The binder covered a surface of the Polynucleobacter TonB-dependent receptor plug domain-containing protein where strands rich in charged and aromatic residues lay beside a largely hydrophobic helical patch, with loops adding further charged groups.

Target sequence: MLIKRSYLPLCLFFALPPLLAQGAEPLQFDCHRTERGYSEDYVLVVVPASKTQLKPKVYVDGRDLDQSDAGGHQEVKSVVVTSPSILIAIDAKFDPETVEGVFYSAGTAATQITLNRTNGVLKKIETIKGGILGATVGEGTKTYEEQCSPSKLN

The starting design was a 66-residue, four-helix minibinder: MKAFNKVLELIAELKFGDKPEETKEKILEVLKENKFSKKNKERIKFILQVLFGKSLVSEIIEELEK

Modelled complex:
């Protein structure tokens, strides 16, 4: 007797409310890196672009990575958030200048971050060209690897 | 060598060397023993913030902000 079975119509699939849209909320991560002779914990906050925040934001231990000072400018160029990953592009630019009798060309530091949300591995690719930064730490591309886990936004 | 250029050398040693706490103390000593213009302090602070995390350089940044 199949009349005892209640058959729910296709409208049941419309009974699930839409969940909150991904990419609209700030995301926080507790990150750890180990360097030669020290280790460091820091808090990464990623705010993707949305209808109310057209420019994405990134904070490291509360410091806004969009920053301008005498002789330099750092800017978050892009933030892409997906289920498996977060991609962040950050540029720093240094103006040509003479400091204490030494000329420094214009220079850049470009940083590409890939955070794997599945395993918490954060990879950072830093490319330095010219300027006071290149003269200080050398030009070229270096890769770093860190471990992050999601945490509650404070 | 000018004090500013010594600080830049020590920043490279902080980034790549084996003794970060020793190097931090050397940077602090140079900052305490020499006068730096406001603009040079801002340059050093920006370079440190681009290169390092807060825990390694926070004491140096505090000294620069005095």
């Amino acid at each position: 007797m199949l009349i005892k079975r209640s058959y729910l119509p296709l409208c049941l699939f419309f009974a699930l409310p839409p969940l909150l849209a991904q990419g609209a909320e700030p995301l926080q991560f507790d990150c750890h890196r180990t360097e030669r002779g020290y280790s460091e914990d820091y808090v990464l906050v990623v705010v993707p672009a949305s209808k109310t925040q057209l420019k994405p934001k990134v904070y490291v231990d509360g410091r806004d990575l969009d920053q301008s000072d005498a002789g330099g400018h750092q800017e978050v160029k892009s933030v892409v958030v997906t289920s498996p990953s977060i991609l962040i592009a950050i540029d720093a630019k240094f103006d040509p200048e003479t400091v204490e009798g030494v000329f420094y060309s214009a220079g850049t530091a470009a940083t590409q971050i890939t955070l794997n949300r599945t395993n918490g591995v954060l990879k950072k690719i830093e490319t330095i060209k010219g300027g006071i930064l290149g003269a200080t730490v050398g030009e070229g591309t270096k890769t770093y690897e860190e471990q992050c886990s999601p945490s509650k936004l404070n | 060598m000018k004090a500013f250029n010594k600080v830049l050398e020590l920043i490279a040693e902080l980034k790549f060397g084996d003794k970060p706490e020793e190097t931090k103390e050397k940077i602090l000593e140079v900052l305490k023993e020499n006068k730096f213009s406001k603009k040079n302090k801002e340059r050093i602070k920006f370079i440190l913030q681009v290169l390092f995390g807060k825990s390694l350089v926070s004491e140096i940044i505090e000294e620069l902000e005095k």

All structures and changes in binding described here came from computation, not experiment. Each step made substitutions in the baseline, the best binder up to that point, and was judged against it.

## Step 1: positions 42 and 49

Changing glutamate 42 to arginine and glutamine 49 to tyrosine left predicted affinity about level. On the third helix, Arg42 exchanged contact with target Ala70 for a salt bridge to target Asp69. Tyr49 still met the target's Arg63 but lacked glutamine's hydrogen bond to its Gln67. Gain and loss may have cancelled, and neither substitution was kept.

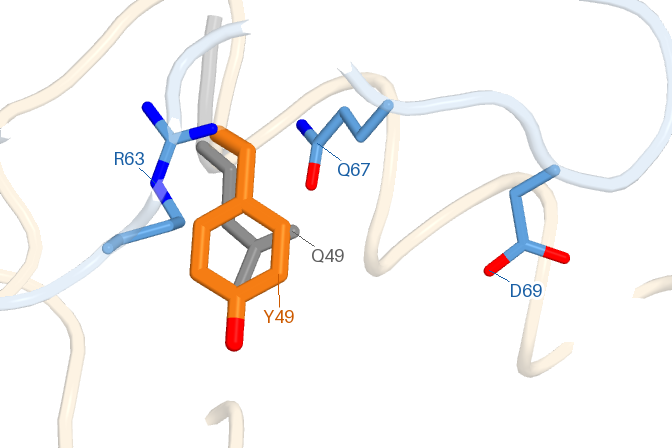
Glutamine 49 to tyrosine, with the old side chain gray, the new one orange, and target Arg63, Gln67 and Asp69 blue. Only one of the repeated predictions is pictured each time, with dashes for its possible hydrogen bonds; a bond that most other predictions lack is treated as absent in the text.

## Step 2: positions 5, 20 and 47

Asparagine 5 to phenylalanine, proline 20 to isoleucine and isoleucine 47 to methionine were together predicted to boost binding. Phe5 rested against target Glu100 and Val102, which asparagine had only grazed. Ile20 kept target Tyr38 and added Arg36, while the longer, flexible Met47 reached target Leu133 as well as Ile132. Broader nonpolar packing probably helped, though no single substitution could be credited. All three entered the baseline.

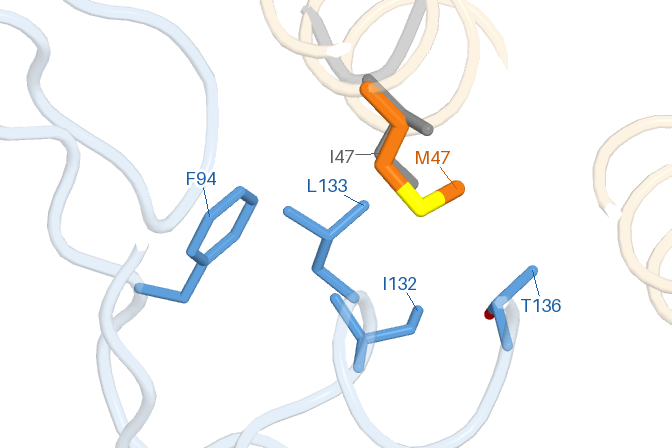
Isoleucine 47 to methionine, beside target Phe94, Ile132, Leu133 and Thr136.

## Step 3: positions 15 and 46

With lysine 15 to arginine and phenylalanine 46 to tryptophan, the design was predicted to bind more weakly. Arg15 preserved lysine's bonds to target Arg36, Glu126 and Tyr144, so suspicion fell on the third helix. There Trp46 lost contact with target Asp69 and Gly72, and the binder's Gln49 lost its hydrogen bond to target Gln67. The larger ring may have fitted poorly. The pair was dropped.

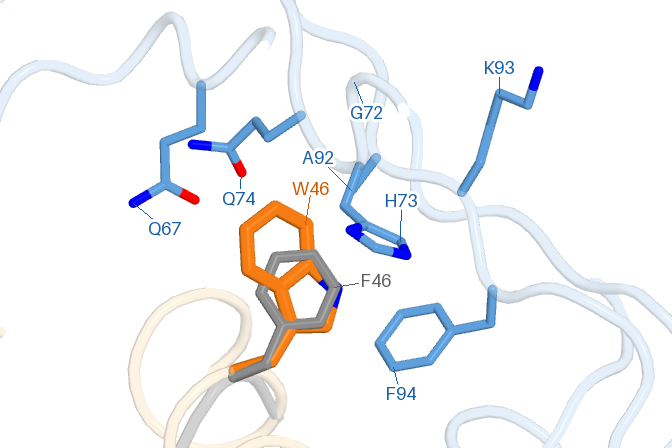
Phenylalanine 46 to tryptophan, among target residues including Gln67, Gly72, His73, Gln74 and Phe94.

## Step 4: positions 54 and 55

Predicted affinity rose with lysine 54 to alanine and serine 55 to lysine, which shifted a positive charge one place along the fourth helix. Lys54 had leaned on target Asp61, whereas Ala54 hardly reached it. Lys55 retained serine's contact with target Glu40 and added a salt bridge to Asp61 and a hydrogen bond to the target backbone at Asp41. The charge seemed better placed for this acidic patch, and both substitutions were carried forward.

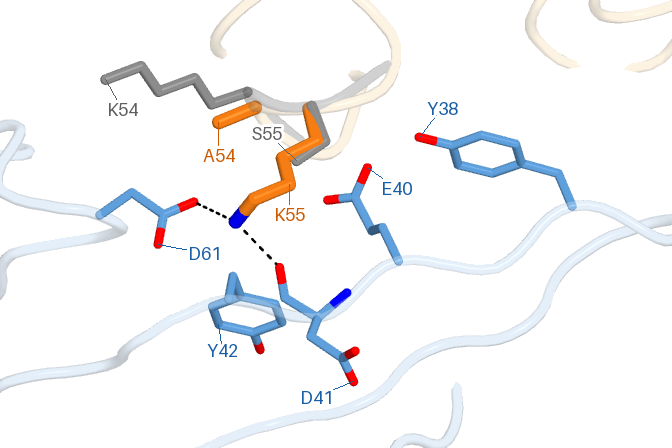
Serine 55 to lysine and lysine 54 to alanine, near target Glu40, Asp41 and Asp61.

## Step 5: positions 14, 46 and 56

Leucine 14 to glutamine, phenylalanine 46 to valine and leucine 56 to arginine made the design far less likely to bind, by the model. The binder could not be placed reliably, so its new contacts were unknown. In the baseline, Phe46 had nestled among target Gln67, His73, Gln74, Phe94 and their neighbours, a space valine would probably underfill. Leu14 had formed a backbone hydrogen bond to target Arg36, and Leu56 had lain against target Tyr38. Any of the three changes could have contributed, and none was kept.

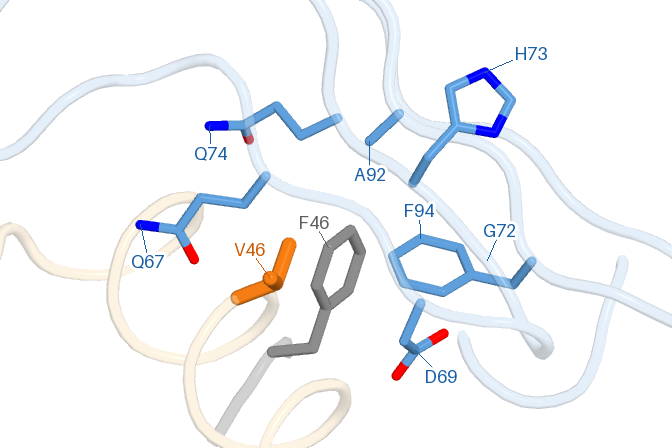
Phenylalanine 46 to valine, with target residues including Gln67, His73, Gln74, Ala92 and Phe94.

## Step 6: positions 17, 39 and 56

Glycine 17 to alanine, lysine 39 to serine and leucine 56 to histidine were predicted to diminish binding. Ala17 kept the backbone hydrogen bond to target Arg36, and Ser39, like lysine, only brushed target Ala70. His56 gained a hydrogen bond to target Glu40 but lost the backbone bond to target Tyr38. Next door, the binder's Lys55 lost its bonds to target Asp41 and Asp61, a plausible cause of the decline. The baseline stood.

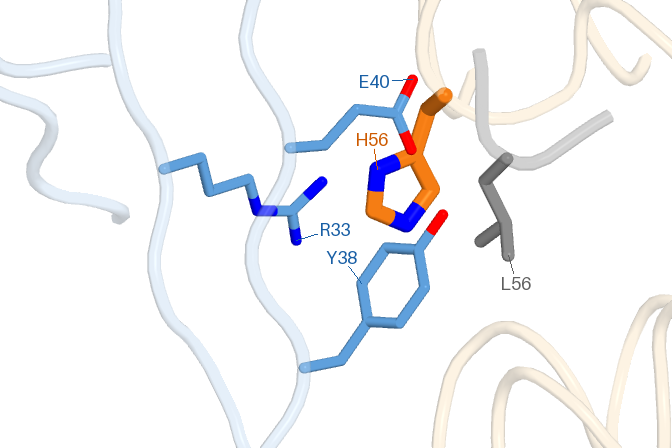
Leucine 56 to histidine, beside target Arg33, Tyr38 and Glu40.

## Step 7: positions 15, 42 and 49

Combining lysine 15 to tyrosine, glutamate 42 to arginine and glutamine 49 to tyrosine made little difference to predicted binding. Tyr15 replaced the salt bridge to target Glu126 with a hydrogen bond and lay against target Val137 and Lys142. Arg42 turned a like-charge encounter with target Asp69 into a salt bridge, while Tyr49 touched target Gln67 without hydrogen bonding to it. The better charge pairing brought no net benefit, and the set was not adopted.

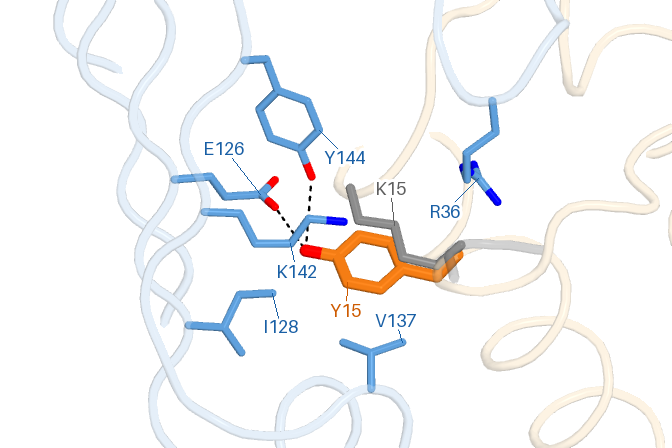
Lysine 15 to tyrosine, near target Glu126, Val137, Lys142 and Tyr144.

## Step 8: positions 15, 47 and 50

Predicted affinity fell with lysine 15 to glutamate, methionine 47 to valine and valine 50 to histidine. Glu15 gave up target Glu126 and Tyr144 and paired with target Lys142 instead. Val47 still reached target Ile132 and Leu133. Where valine had made only glancing contact, His50 hydrogen bonded to target Gln74 and pressed against target Glu126 and Leu133. The charge reversal or the burial of a polar ring may have been costly, but the contacts did not settle it. All three were discarded.

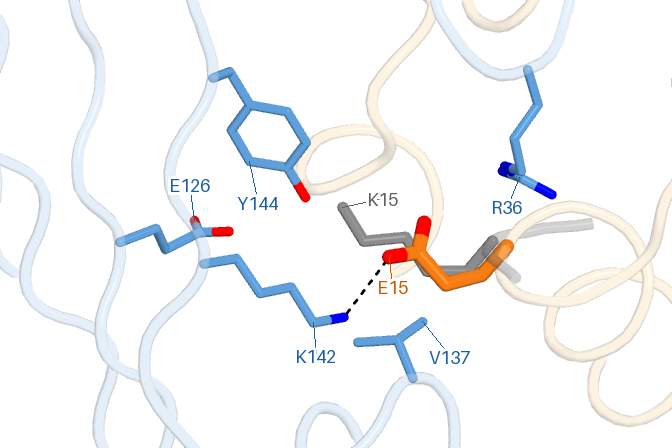
Lysine 15 to glutamate, with target Arg36, Glu126, Val137, Lys142 and Tyr144.

## Step 9: positions 15 and 17

A design with lysine 15 to tyrosine and glycine 17 to aspartate was predicted to bind about as tightly as the baseline. Here Tyr15 made none of lysine's polar bonds and simply lay against target Val137 and Lys142, suggesting that packing could stand in for them. In the adjoining loop, Asp17 held target Arg36 through its backbone, as glycine had. Neither change was retained.

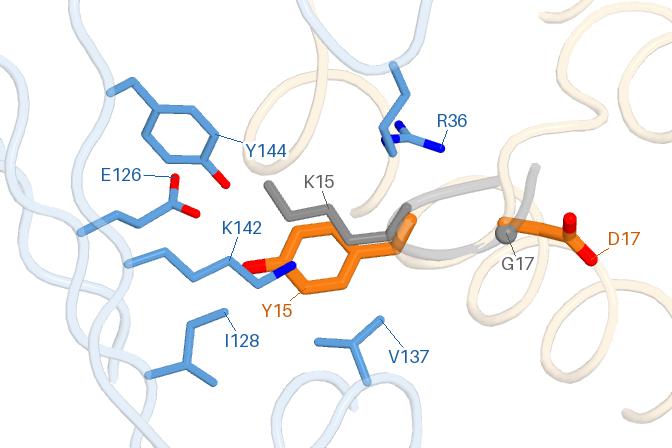
Lysine 15 to tyrosine and glycine 17 to aspartate, near target Arg36, Glu126, Val137 and Lys142.

## Step 10: positions 5 and 15

Phenylalanine 5 to glutamine with lysine 15 to tyrosine left predicted affinity essentially unchanged. Gln5 traded packing against target Glu100 and Val102 for a hydrogen bond to target Tyr104. Tyr15 hydrogen bonded to target Glu126 and Tyr144 and again met target Lys142, which the binder's Phe16 no longer touched. These looked like even exchanges, and the baseline was kept.

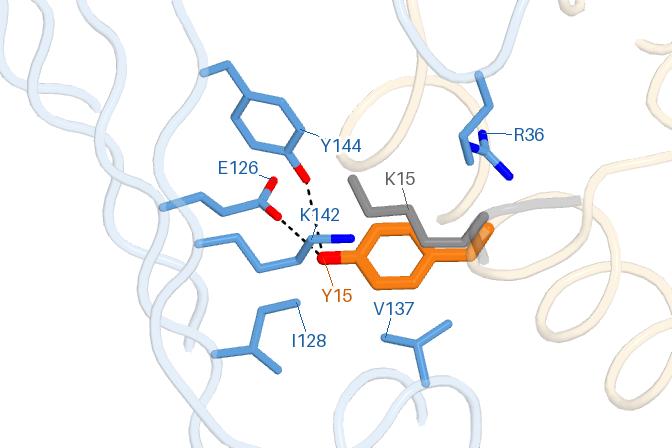
Lysine 15 to tyrosine, among target Glu126, Ile128, Val137, Lys142 and Tyr144.

## Step 11: positions 8 and 54

After leucine 8 to aspartate and alanine 54 to valine, the design was about as likely to bind, by the model. Asp8 lost leucine's hydrophobic contact with target Ile132 but hydrogen bonded to target Thr136. The bulkier Val54 reached target Val60, Asp61 and Arg63. That packing may have offset a cost at position 8, or both changes may have mattered little. Neither was carried forward.

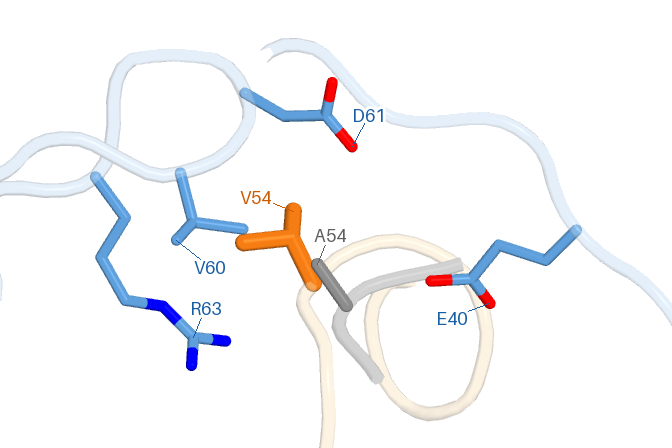
Alanine 54 to valine, beside target Glu40, Val60, Asp61 and Arg63.

## Step 12: positions 8, 51 and 55

Leucine 8 to tyrosine, leucine 51 to alanine and lysine 55 to aspartate were predicted to diminish binding sharply. Tyr8 still met target Ile132, although the binder's Phe4 no longer did. Ala51 was too short to reproduce leucine's packing against target Leu133 and Val137. Asp55 lost the bonds to target Asp41 and Asp61 and set a negative charge beside target Glu40. Lost hydrophobic contact and charge repulsion were both likely contributors, and the design was set aside.

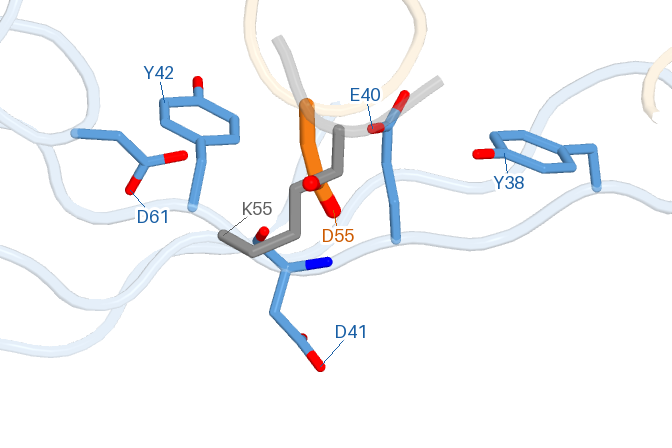
Lysine 55 to aspartate, near target Glu40, Asp41, Tyr42 and Asp61.

## Step 13: positions 16 and 42

Predicted binding held steady with phenylalanine 16 to tyrosine and glutamate 42 to aspartate. Tyr16 preserved the ring's contacts with target Val137 and Lys142 and added a hydrogen bond to that valine's backbone. The shorter Asp42 lost target Ala70 and remained near the like charge of target Asp69. Both changes were chemically conservative, and the baseline stayed as it was.

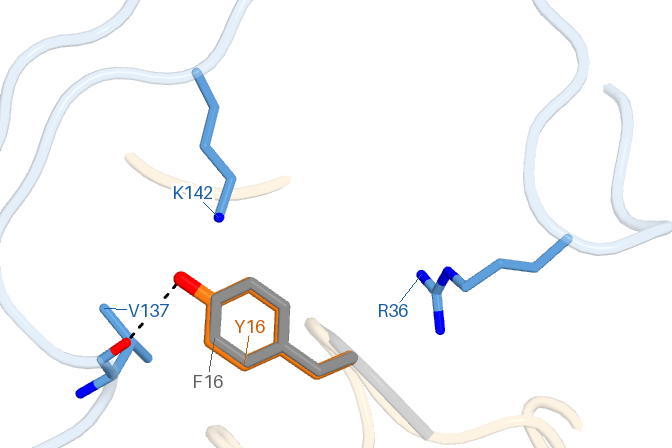
Phenylalanine 16 to tyrosine, with target Arg36, Val137 and Lys142.

## Step 14: positions 13, 51 and 56

With glutamate 13 to lysine, leucine 51 to proline and leucine 56 to glutamate, predicted affinity fell steeply. Position 13 had little contact before or after. Pro51 left target Leu133 and Val137 for target Gln74 and Glu126, and, lacking a backbone amide hydrogen, may have distorted the third helix. Glu56 lost leucine's hold on target Tyr38 and brought a like charge close to target Glu40. Several first-helix contacts also vanished, suggesting a wider shift. Nothing was kept.

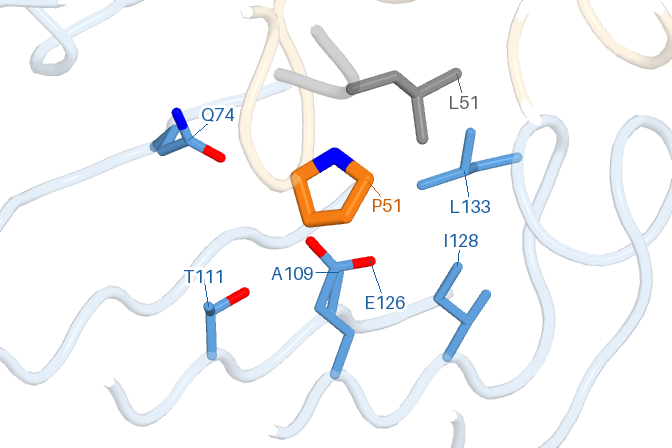
Leucine 51 to proline, with the old binder overlaid on the new pose, near target Gln74, Glu126 and Leu133.

## Step 15: positions 11, 13 and 15

Isoleucine 11 to tryptophan, glutamate 13 to lysine and lysine 15 to proline gave a design predicted to bind far more weakly. Trp11 met target Leu133 in place of Thr136, and neither Lys13 nor Pro15 made lasting contact, so the bonds from position 15 to target Arg36, Glu126 and Tyr144 were gone. The binder's Phe4 and Leu8 also parted from target Ile132. Proline, the bulky tryptophan or both probably unseated the first helix. The baseline was retained.

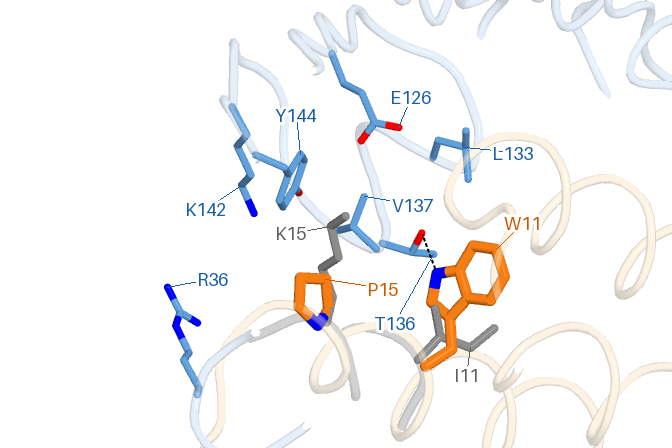
Lysine 15 to proline and isoleucine 11 to tryptophan, near target Arg36, Glu126, Leu133, Thr136 and Tyr144.

## Step 16: positions 17, 39 and 51

Glycine 17 to tyrosine, lysine 39 to leucine and leucine 51 to phenylalanine made binding less likely, by the model. Tyr17 kept the backbone bond to target Arg36, and Leu39 settled against target Ala70. Phe51 retained target Leu133 but exchanged Val137 for the target's Ala109, Glu126 and Ile128, while the binder's Ile11 lost target Thr136. The ring may have crowded the site, though the contacts offered no clear explanation. These substitutions were dropped.

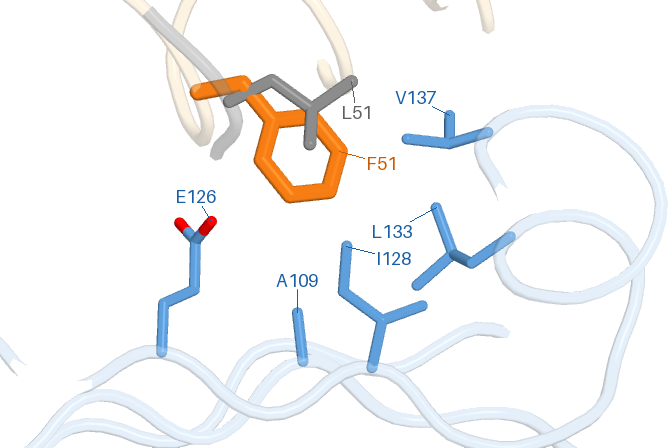
Leucine 51 to phenylalanine, among target Ala109, Glu126, Ile128, Leu133 and Val137.

## The resulting design

The best design overall came from step 4: MKAFFKVLELIAELKFGDKIEETKEKILEVLKENKFSKKNKERIKFMLQVLFGAKLVSEIIEELEK

It carried Phe5, Ile20 and Met47 from step 2, plus Ala54 and Lys55. Its interface was modelled with confidence, and it was predicted to bind more tightly than the starting design.

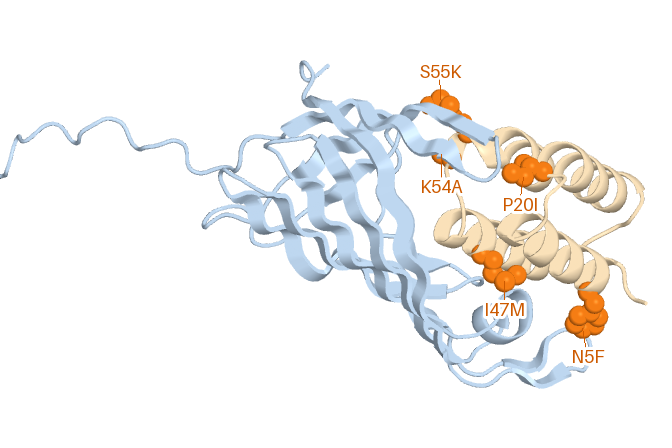
The whole final complex, with the target pale blue, the binder pale orange, and side chains that differ from the start as orange spheres.

## What the predictions favored

The predictions favored well-fitted hydrophobic side chains on the binder's third helix: Phe46 between target Gln67, Gln74 and Phe94, Met47 on target Ile132 and Leu133, and Leu51 on target Leu133 and Val137. Designs with larger or smaller residues at 46 or 51 all fared worse, although each carried other substitutions too.

On the fourth helix, they favored a positive Lys55 facing the target's Glu40, Asp41 and Asp61, with a nonpolar Leu56 against target Tyr38. Around the first helix, they favored keeping Phe4 on target Ile132, an aromatic ring at 16, and backbone hydrogen bonds to target Arg36. Binder position 15 accepted lysine or tyrosine, and positions 5, 8, 42, 49 and 54 showed some latitude.

The changes to avoid, as inferred from these combined substitutions, were proline in the contacting helices, acidic residues at binder positions 55 and 56 beside target Glu40, and a change of size at binder positions 46 and 51.